# A nanobody on the loop, helix and strands of a DUF721 protein

The surface this nanobody covers has three parts: an N-terminal loop, a helix with an exposed hydrophobic face, and a polar patch of strands. It belongs to a DUF721 domain-containing protein from a Marinimicrobia bacterium.

Target sequence: MSDYLKGTNFKKIKAAINISTAWKNIVGKTIAKNTEIQNFKNGKVTVKTVNPIWRNELIFQKEDLLNRLKKEEPELNIKEIEFR

Starting nanobody: DVQLVESGGGLVQAGGSLRLSCAASGFTSGPYVYYWGRQAPGKGREWVSGISSSDGSTAYASSVKGRFTISRDNAKNTLYLQMNNLKPEDTALYYCVKVIIELLPGGEVWLLKVYWGQGTQVTVSS

In silico complex, binder last:
């Protein structure tokens, strides 16, 4: 496998890692410690939370967090954020 | 828990070589990807090279292909980046990343956990 960067696996992993960095900058250390960016597909960012309490807390902030992610990574065309 | 510690950076003249190491503490099970990234002052992060644990496949950014070689030593739990024919534009903070993944049907990949190194500085003088 000579050029994995042209394949979806490395590109997808690279995009998710860029979103992880933006996420940490946006939400700060406390929230970042209790969350993990797991997937980015078709404009949808999937965020895992450590428990239902954090999940519910972040759902209340969903629109604000989505808008801030769009500002940090405008070229990724982020459209939606999902908390699990 | 896993910690990643990079080493091998330094000051080198253009045309020179350096070998970066990323020592990982701790063990993880399942498939993962290691990669090297870099960030020059005042610039965004650039993905440099990656290697997959599942099939050993490698990939390189076009800016470094043919000059840099990524490898790993599973027994030492260490990732390497051999950098040859270095240029001033290669000057950057180089960091390693270990990404624990889940492989799903249809070639879908999910990130379970990401571990970041702190970075090692590489400075290439003209």
């Amino acid at each position: 496998m000579s050029d994995y960067l042209k394949g979806t696996n490395f590109k997808k992993i690279k995009a998710a890692i860029n979103i992880s960095t933006a996420w940490k900058n946006i939400v700060g250390k406390t929230i970042a410690k209790n969350t993990e960016i797991q997937n980015f597909k078709n404009g949808k960012v999937t965020v895992k939370t450590v428990n239902p309490i954090w999940r519910n807390e972040l759902i209340f902030q969903k629109e604000d967090l989505l808008n801030r992610l769009k500002k940090e990574e405008p070229e990724l065309n982020i459209k939606e954020i999902e908390f699990r | 828990d896993v910690q990643l510690v990079e080493s091998g950076g330094g000051l080198v003249q253009a045309g020179g070589s350096l070998r970066l190491s990323c020592a990982a503490s701790g063990f993880t099970s399942g498939p993962y990807v290691y990669y090297w990234g870099r960030q020059a002052p005042g610039k965004g992060r650039e993905w440099v090279s990656g290697i997959s644990s599942s099939d050993g496949s490698t990939a390189y950014a076009s800016s470094v292909k043919g000059r840099f070689t990524i490898s790993r030593d599973n027994a030492k739990n260490t990732l390497y980046l051999q950098m040859n024919n270095l240029k001033p534009e290669d000057t950057a903070l180089y960091y390693c990343v270990k990404v624990i993944i889940e492989l799903l049907p249809g070639g879908e990949v999910w990130l379970l956990k990401v571990y970041w190194g702190q970075g090692t500085q590489v400075t290439v003088s003209s």

Numbering runs sequentially along each chain and follows no antibody scheme. At the start, the binder's CDRs and framework share the target helix around Phe10, Ile13 and Ile17, while CDR3 also runs beside the target strand carrying Glu36 and Gln38. Nothing here is measured in a lab: structures and outcomes alike are computer predictions. Each variant is made from, and compared with, the best design so far.

## Around the target's N-terminal loop

Q: Binder Pro31 in CDR1 and Ser54 in CDR2 have no lasting target contact, and Leu112 in CDR3 grazes target Glu36 and Gln38. Should Pro31→Asn, Ser54→Asp and Leu112→Gln be avoided?

A: No, together they boost predicted binding and are carried forward. The pose shifts, and Asn31 hydrogen-bonds to target Tyr4, which binder Val33 and Ile101 now also meet. Asp54 and Gln112 make only light contact. Enclosing the tyrosine may explain the gain, though no single change can be credited.

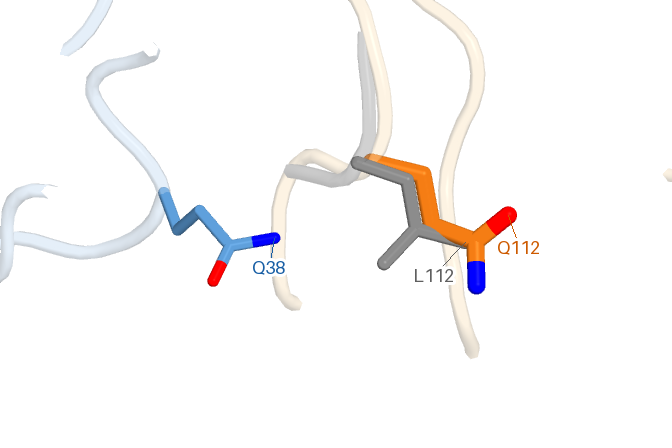
Leu112→Gln beside target Gln38, with the old side chain gray, the new one orange and the target blue. Here and below, any dashes link polar atoms that lie close in one sampled model; the text goes by what most predictions agree on, which may be fewer bonds.

Q: Binder Ser52 rests against target Leu5, and the backbone of binder Val114 hydrogen-bonds to target Glu36. What is the effect of Ser52→Thr with Val114→Ile?

A: Positive, by prediction, and this becomes the best design so far. Thr52 reaches target Ser2, Tyr4 and Leu5, while Ile114 keeps the backbone bond. Threonine's extra methyl group plausibly fills space against the loop, although isoleucine may contribute.

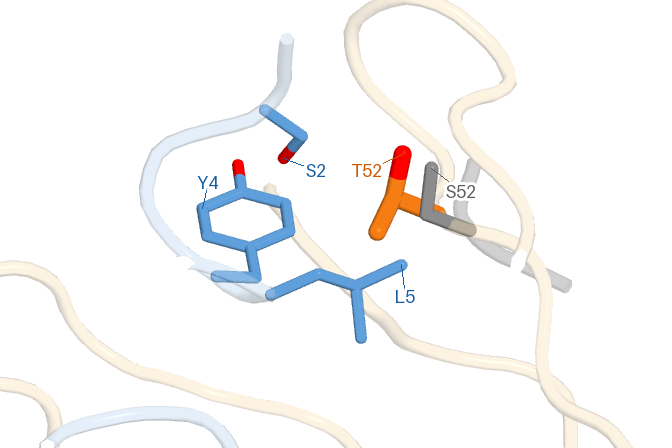
Ser52→Thr with target Ser2, Tyr4 and Leu5.

Q: Binder Asp54 now lies against target Tyr4, and Ile114 bonds to target Glu36. What do Asp54→Gly and the reversal Ile114→Val do to the strength of the complex?

A: They greatly weaken the modelled complex. Val114 keeps its bond, but Gly54 only skims the loop, the pose shifts, and CDR3 loses its links to target Lys12. A more flexible CDR2 may let the whole binder settle differently.

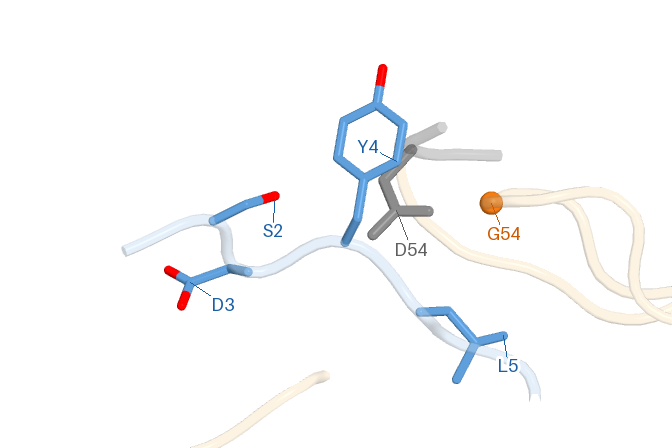
Asp54→Gly with target Ser2 through Leu5.

Q: Binder Asp54 and Leu103 both contact target Tyr4, while Val99 in CDR3 meets target Ile17. Should the combination Asp54→Gly, Val99→Pro and Leu103→Lys be avoided?

A: Yes, predicted binding drops sharply. Gly54 and Lys103 both leave the tyrosine, and Pro99 contacts target Ile13 instead. Uncovering the ring is a likely cost, and proline may also strain the CDR3 backbone.

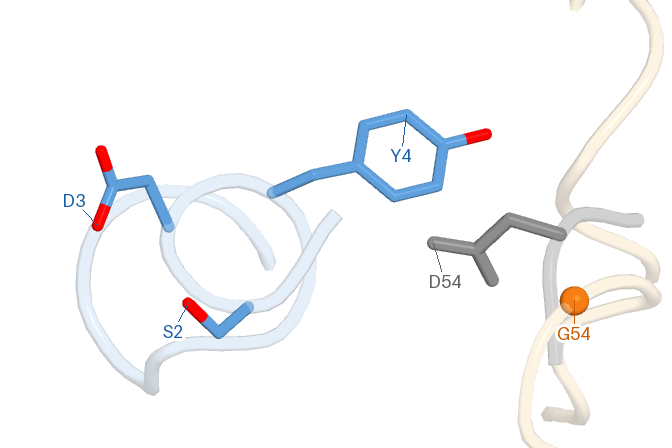
Asp54→Gly with target Ser2, Asp3 and Tyr4.

## Where CDR3 meets the helix and strands

Q: Binder Ser57 brushes target Ser2 and Leu5, and Glu108 forms salt bridges with target Lys12 and Lys41. What is the effect of Ser57→Gly with Glu108→Gly?

A: Strongly negative in the prediction. Both glycines make only faint contact, the salt bridges vanish, and binder Trp110 loses target Thr46. Removing an acid from between two lysines is the likeliest cause.

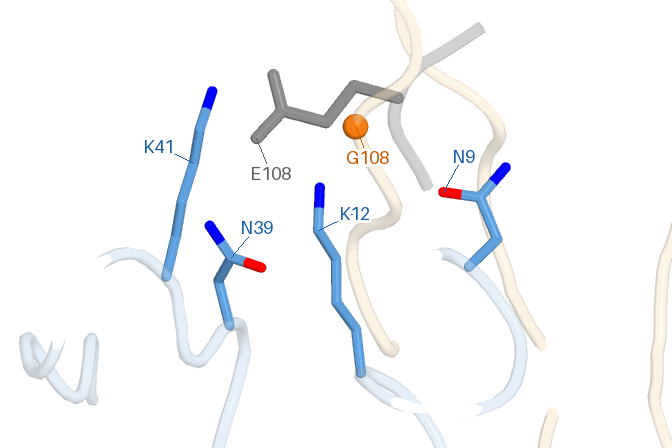
Glu108→Gly with target Asn9, Lys12, Asn39 and Lys41.

Q: Binder Thr52 sits against the target loop, Val109 contacts target Asn9 and Ile13 and bonds through its backbone to target Lys12, and Lys113 pairs with target Glu36. What do Thr52→Ser, Val109→Ser and Lys113→Gly do to the complex?

A: They are predicted to weaken it. In a shifted pose, Ser52 leaves the loop and Ser109 leaves the helix. Gly113 bonds to target Glu36 through its backbone, but the salt bridge is gone. The smaller side chains probably give up both packing and charge pairing.

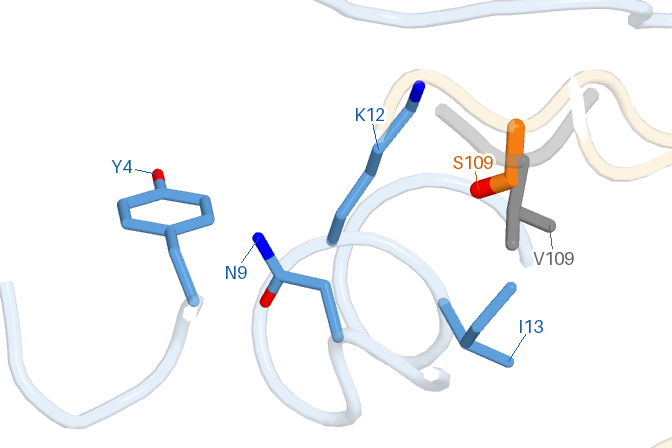
Val109→Ser with target Tyr4, Asn9, Lys12 and Ile13.

Q: The backbone of binder Gly107 bonds to target Asn9, and Trp110 spreads across target Gln38, Asn39, Thr46 and Arg84. Should Gly107→Glu with Trp110→Tyr be avoided?

A: Yes, expected binding falls steeply. Tyr110 hydrogen-bonds to target Gln38 and Arg84 but no longer covers Thr46, and Glu107 loses the backbone bond. The new polar contacts apparently cannot repay those losses.

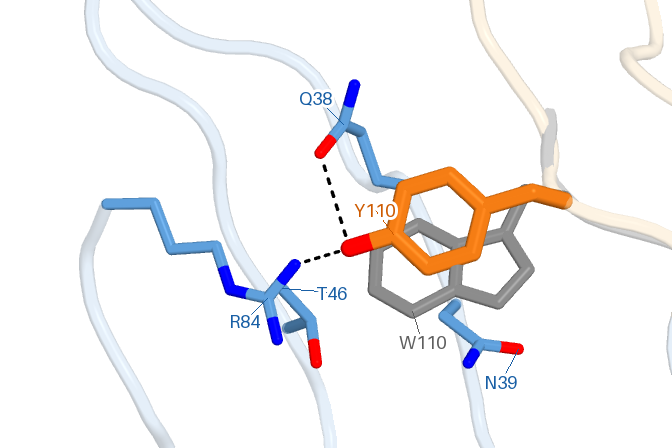
Trp110→Tyr with target Gln38, Asn39, Thr46 and Arg84.

Q: With binder Gly107 bonded to target Asn9, and Glu108 paired with target Lys12 and Lys41, what is the effect of Gly107→Asn plus Glu108→Arg?

A: Very negative, as computed. Asn107 meets target Tyr4 instead, Arg108 merely grazes that ring, and binder Val109 loses its bond to target Lys12. The lysines probably repel arginine, and the CDR3 turn may need glycine's flexibility.

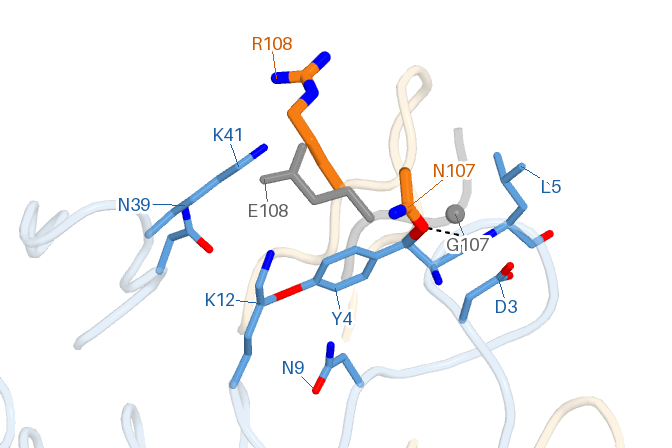
Gly107→Asn and Glu108→Arg with target residues including Tyr4, Asn9, Lys12 and Lys41.

## The helix face, the strand edge and the neighboring loop

Q: Binder Asp54 contacts target Tyr4, and Val99 leans on target Ile17. What do Asp54→Leu and Val99→Thr do to the strength of the complex?

A: The model makes it much weaker. Thr99 still meets the isoleucine, but Leu54 finds no stable partner, and binder Thr52 and Leu103 lose contacts with the loop. Hydrophobicity alone seems insufficient at position 54, and threonine's hydroxyl may suit the nonpolar helix face poorly.

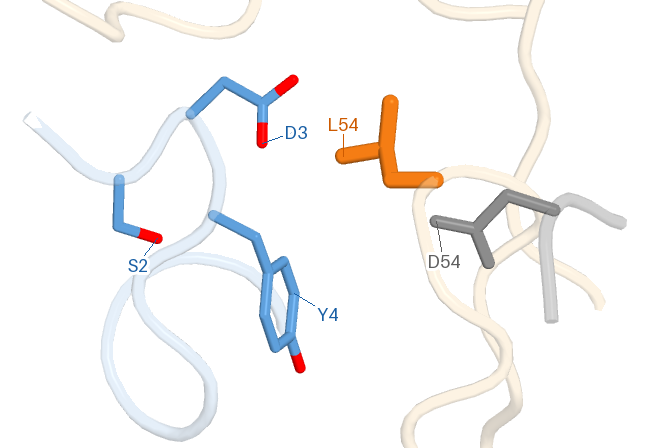
Asp54→Leu with target Ser2, Asp3 and Tyr4.

Q: Binder Asp55 bonds to the backbone of target Ser2. Binder Leu111 nestles against target Ala16 and Gln38, sharing a backbone-to-backbone hydrogen bond with the latter. Should Asp55→Asn with Leu111→Gly be avoided?

A: Yes, predicted binding is far poorer. The binder cannot be placed reliably, so there are no new contacts to interpret. Leucine spans helix and strand, and glycine may remove that anchor while loosening the backbone pairing.

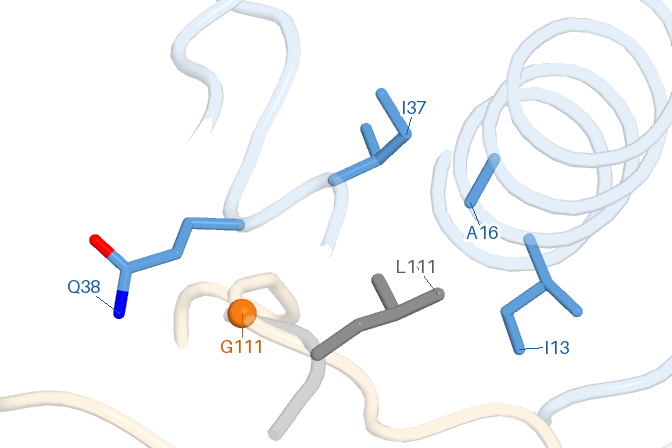
Leu111→Gly with target Ile13, Ala16, Ile37 and Gln38.

Q: Binder Thr52 contacts target Ser2, Tyr4 and Leu5, Ser57 skims that loop, and Leu103 meets its tyrosine. What is the effect of Thr52→Ala, Ser57→Tyr and Leu103→Trp?

A: Markedly negative for computed binding. Ala52 loses its hold, while Tyr57 finds target Lys6 and Trp103 finds target Asn9. Large rings touching elsewhere seem a poor substitute for a close fit around target Tyr4.

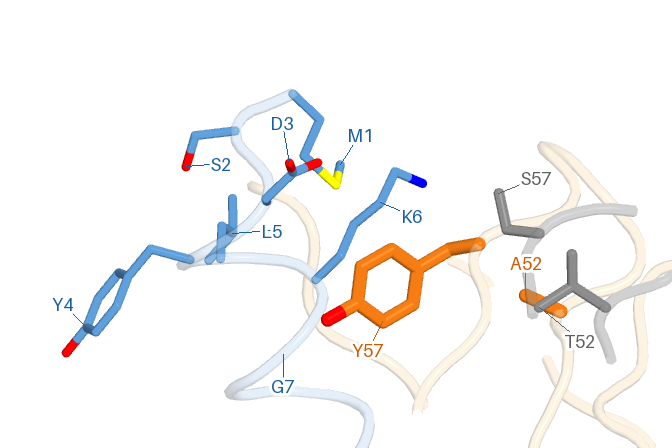
Ser57→Tyr and Thr52→Ala with target Met1 through Gly7.

Q: Binder Tyr35 in CDR1 covers target Ile17, and Ser53 lightly touches target Tyr4. What do Tyr35→Glu and Ser53→Lys do to the complex?

A: They weaken it severely in the prediction. Glu35 only brushes the helix, and Lys53 has no consistent contact. Exchanging an aromatic ring for a charge beside hydrophobic residues is probably costly, because the acid gives up water without gaining a partner.

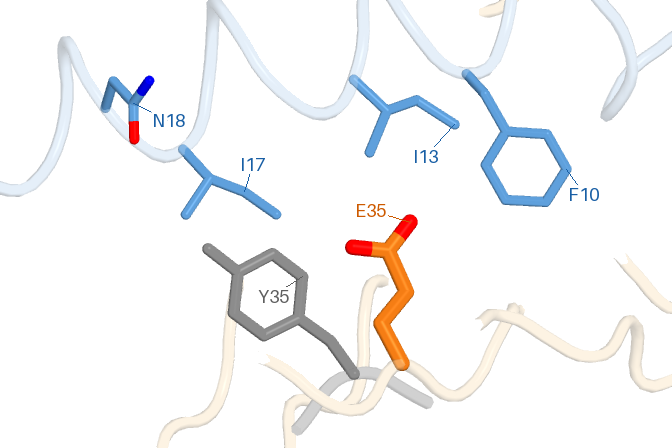
Tyr35→Glu with target Phe10, Ile13, Ile17 and Asn18.

Q: In the best design so far, binder Asn31 only grazes target Tyr4, while Leu111 holds target Ala16 and Gln38. Should Asn31→Leu with Leu111→Asn be avoided?

A: Yes, expected binding plunges, and no trustworthy arrangement emerges. Asparagine is near leucine's size but polar. Together with the glycine result, this suggests that position 111 needs hydrophobic bulk, although neither variant isolates it.

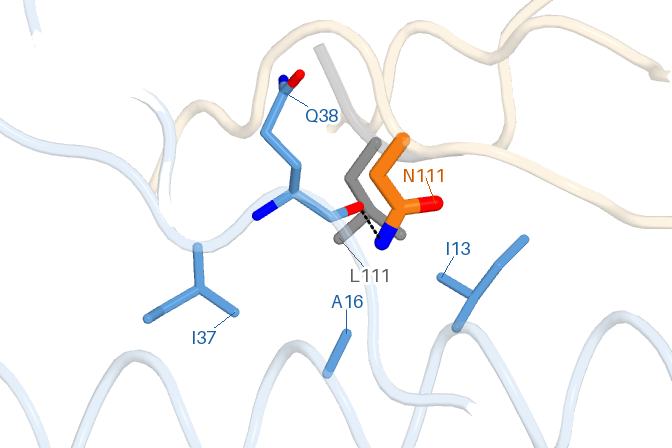
Leu111→Asn with target Ile13, Ala16, Ile37 and Gln38.

Q: Binder Asp54 rests on target Tyr4, and Gln112 has glancing contact with target Glu36 and Gln38. What is the effect of Asp54→Gly with Gln112→Gly?

A: Strongly negative, the model says. Gly54 disengages and Gly112 stays marginal, while binder Lys113 and Ile114 both lose their bonds to target Glu36. A residue with little contact of its own may still keep its neighbors aligned.

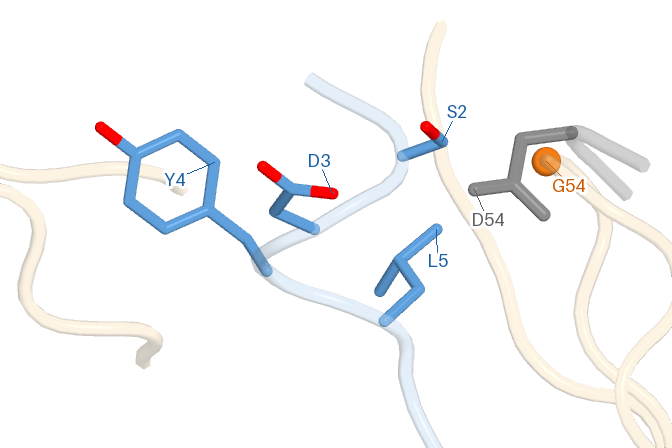
Asp54→Gly with target Ser2 through Leu5.

## The surfaces around target Tyr4 and Arg84

Q: Binder Tyr32 and Ser53 each just reach target Tyr4. What do Tyr32→Leu and Ser53→Ala do to the strength of the complex?

A: They weaken the modelled complex. Leu32 keeps a faint contact, Ala53 has none that persists, and binder Tyr35 gains target Ile13. These small differences do not explain the decline.

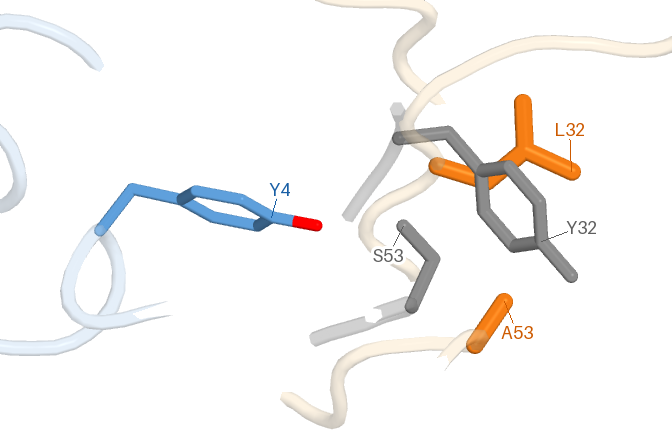
Tyr32→Leu and Ser53→Ala with target Tyr4.

Q: Binder Asp54 meets target Tyr4, and Trp110 covers target Gln38, Asn39, Thr46 and Arg84. Should Asp54→Ser with Trp110→Glu be avoided?

A: Yes, predicted binding falls a long way. Glu110 forms a salt bridge with target Arg84 but loses the broad packing, and Ser54 only skims target Ser2. As with tyrosine at 110, polar bonding seems not to replace tryptophan's wide ring.

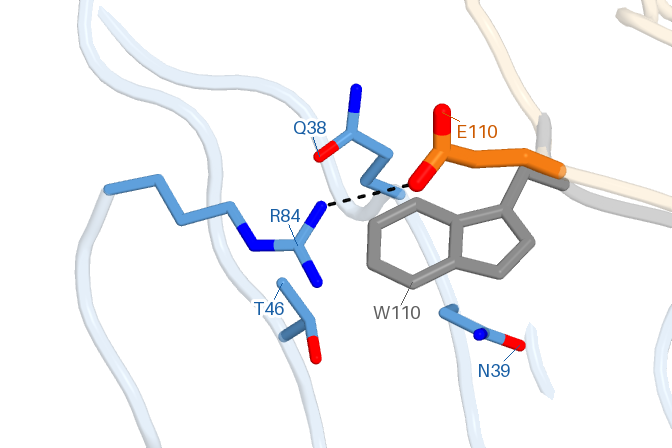
Trp110→Glu with target Gln38, Asn39, Thr46 and Arg84.

Q: Binder Ile51 has no regular target contact, while Val109 touches target Asn9 and Ile13 and bonds to target Lys12. What is the effect of Ile51→Leu with Val109→Ile?

A: Positive, as predicted, and both changes are carried forward. Ile109 keeps valine's contacts and adds target Tyr4, though binder Leu103 eases off that ring. Leu51 just grazes target Leu5. Isoleucine's extra carbon plausibly helps it span loop and helix, but the two changes are not tested separately.

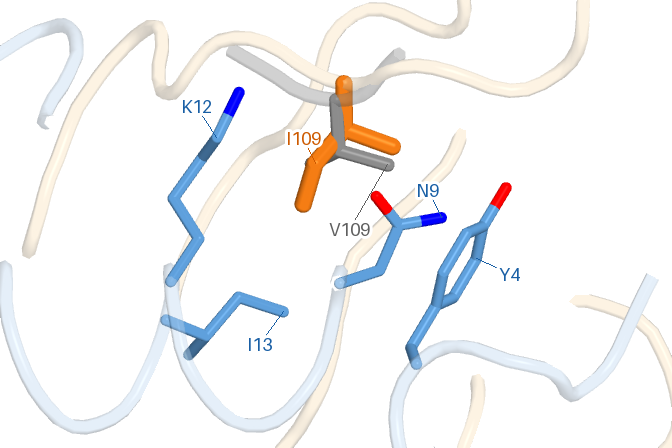
Val109→Ile with target Tyr4, Asn9, Lys12 and Ile13.

Q: Binder Ala59 sits against target Leu5, and Leu103 now only brushes target Tyr4. What do Ala59→Ile and Leu103→Tyr do to the complex?

A: Nothing notable to its predicted strength, so neither is kept. Ile59 meets target Phe10, and Tyr103 skims target Asn9. Binder Val33 moves to target Ile13, and it, Ile101 and Ile109 all lose target Tyr4. Gains on the helix may offset losses on the loop.

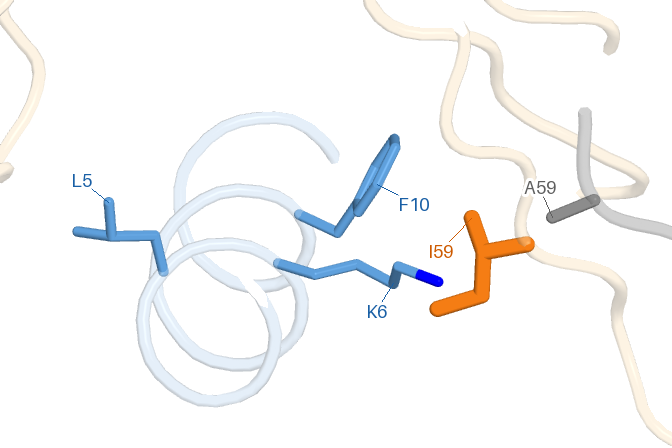
Ala59→Ile with target Leu5, Lys6 and Phe10.

## The whole interface

The overall best design carries Pro31→Asn, Ile51→Leu, Ser52→Thr, Ser54→Asp, Val109→Ile, Leu112→Gln and Val114→Ile. It is predicted to bind far better than the start, with a confidently modelled interface.

Final sequence: DVQLVESGGGLVQAGGSLRLSCAASGFTSGNYVYYWGRQAPGKGREWVSGLTSDDGSTAYASSVKGRFTISRDNAKNTLYLQMNNLKPEDTALYYCVKVIIELLPGGEIWLQKIYWGQGTQVTVSS

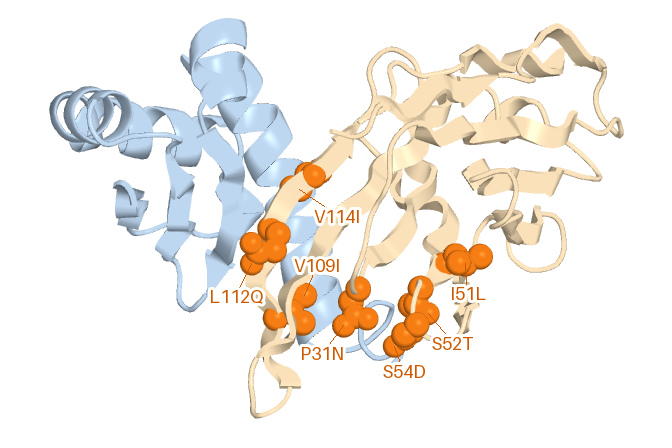
The final complex, with the target pale blue, the binder pale orange and side chains that differ from the start as orange spheres.

So what does this target want? Every variant combines changes, so preferences at single positions are inferences. In the binder's CDR3, the predictions favor glycine at 107, an acid at 108 between target Lys12 and Lys41, and a branched hydrophobic residue at 109, preferably isoleucine. They also favor tryptophan at 110 over the strands, leucine at 111 between target Ala16 and Gln38, and lysine at 113 opposite target Glu36.

At the target's N-terminal loop, they favor binder Asn31, Thr52 and Asp54, with Val33 and Ile101 helping to surround target Tyr4. On the helix, they favor aromatic and aliphatic cover: binder Tyr35, Val97, Val99 and Trp116 over target Ile17, and binder Trp47 over target Phe10.

The predictions disfavor charge against that hydrophobic face, a positive residue at binder position 108, new glycines in the contacting loops, and trading broad packing for polar bonds. They favor modest adjustments that fit more closely around target Tyr4 while preserving CDR3's hold on the helix and strands.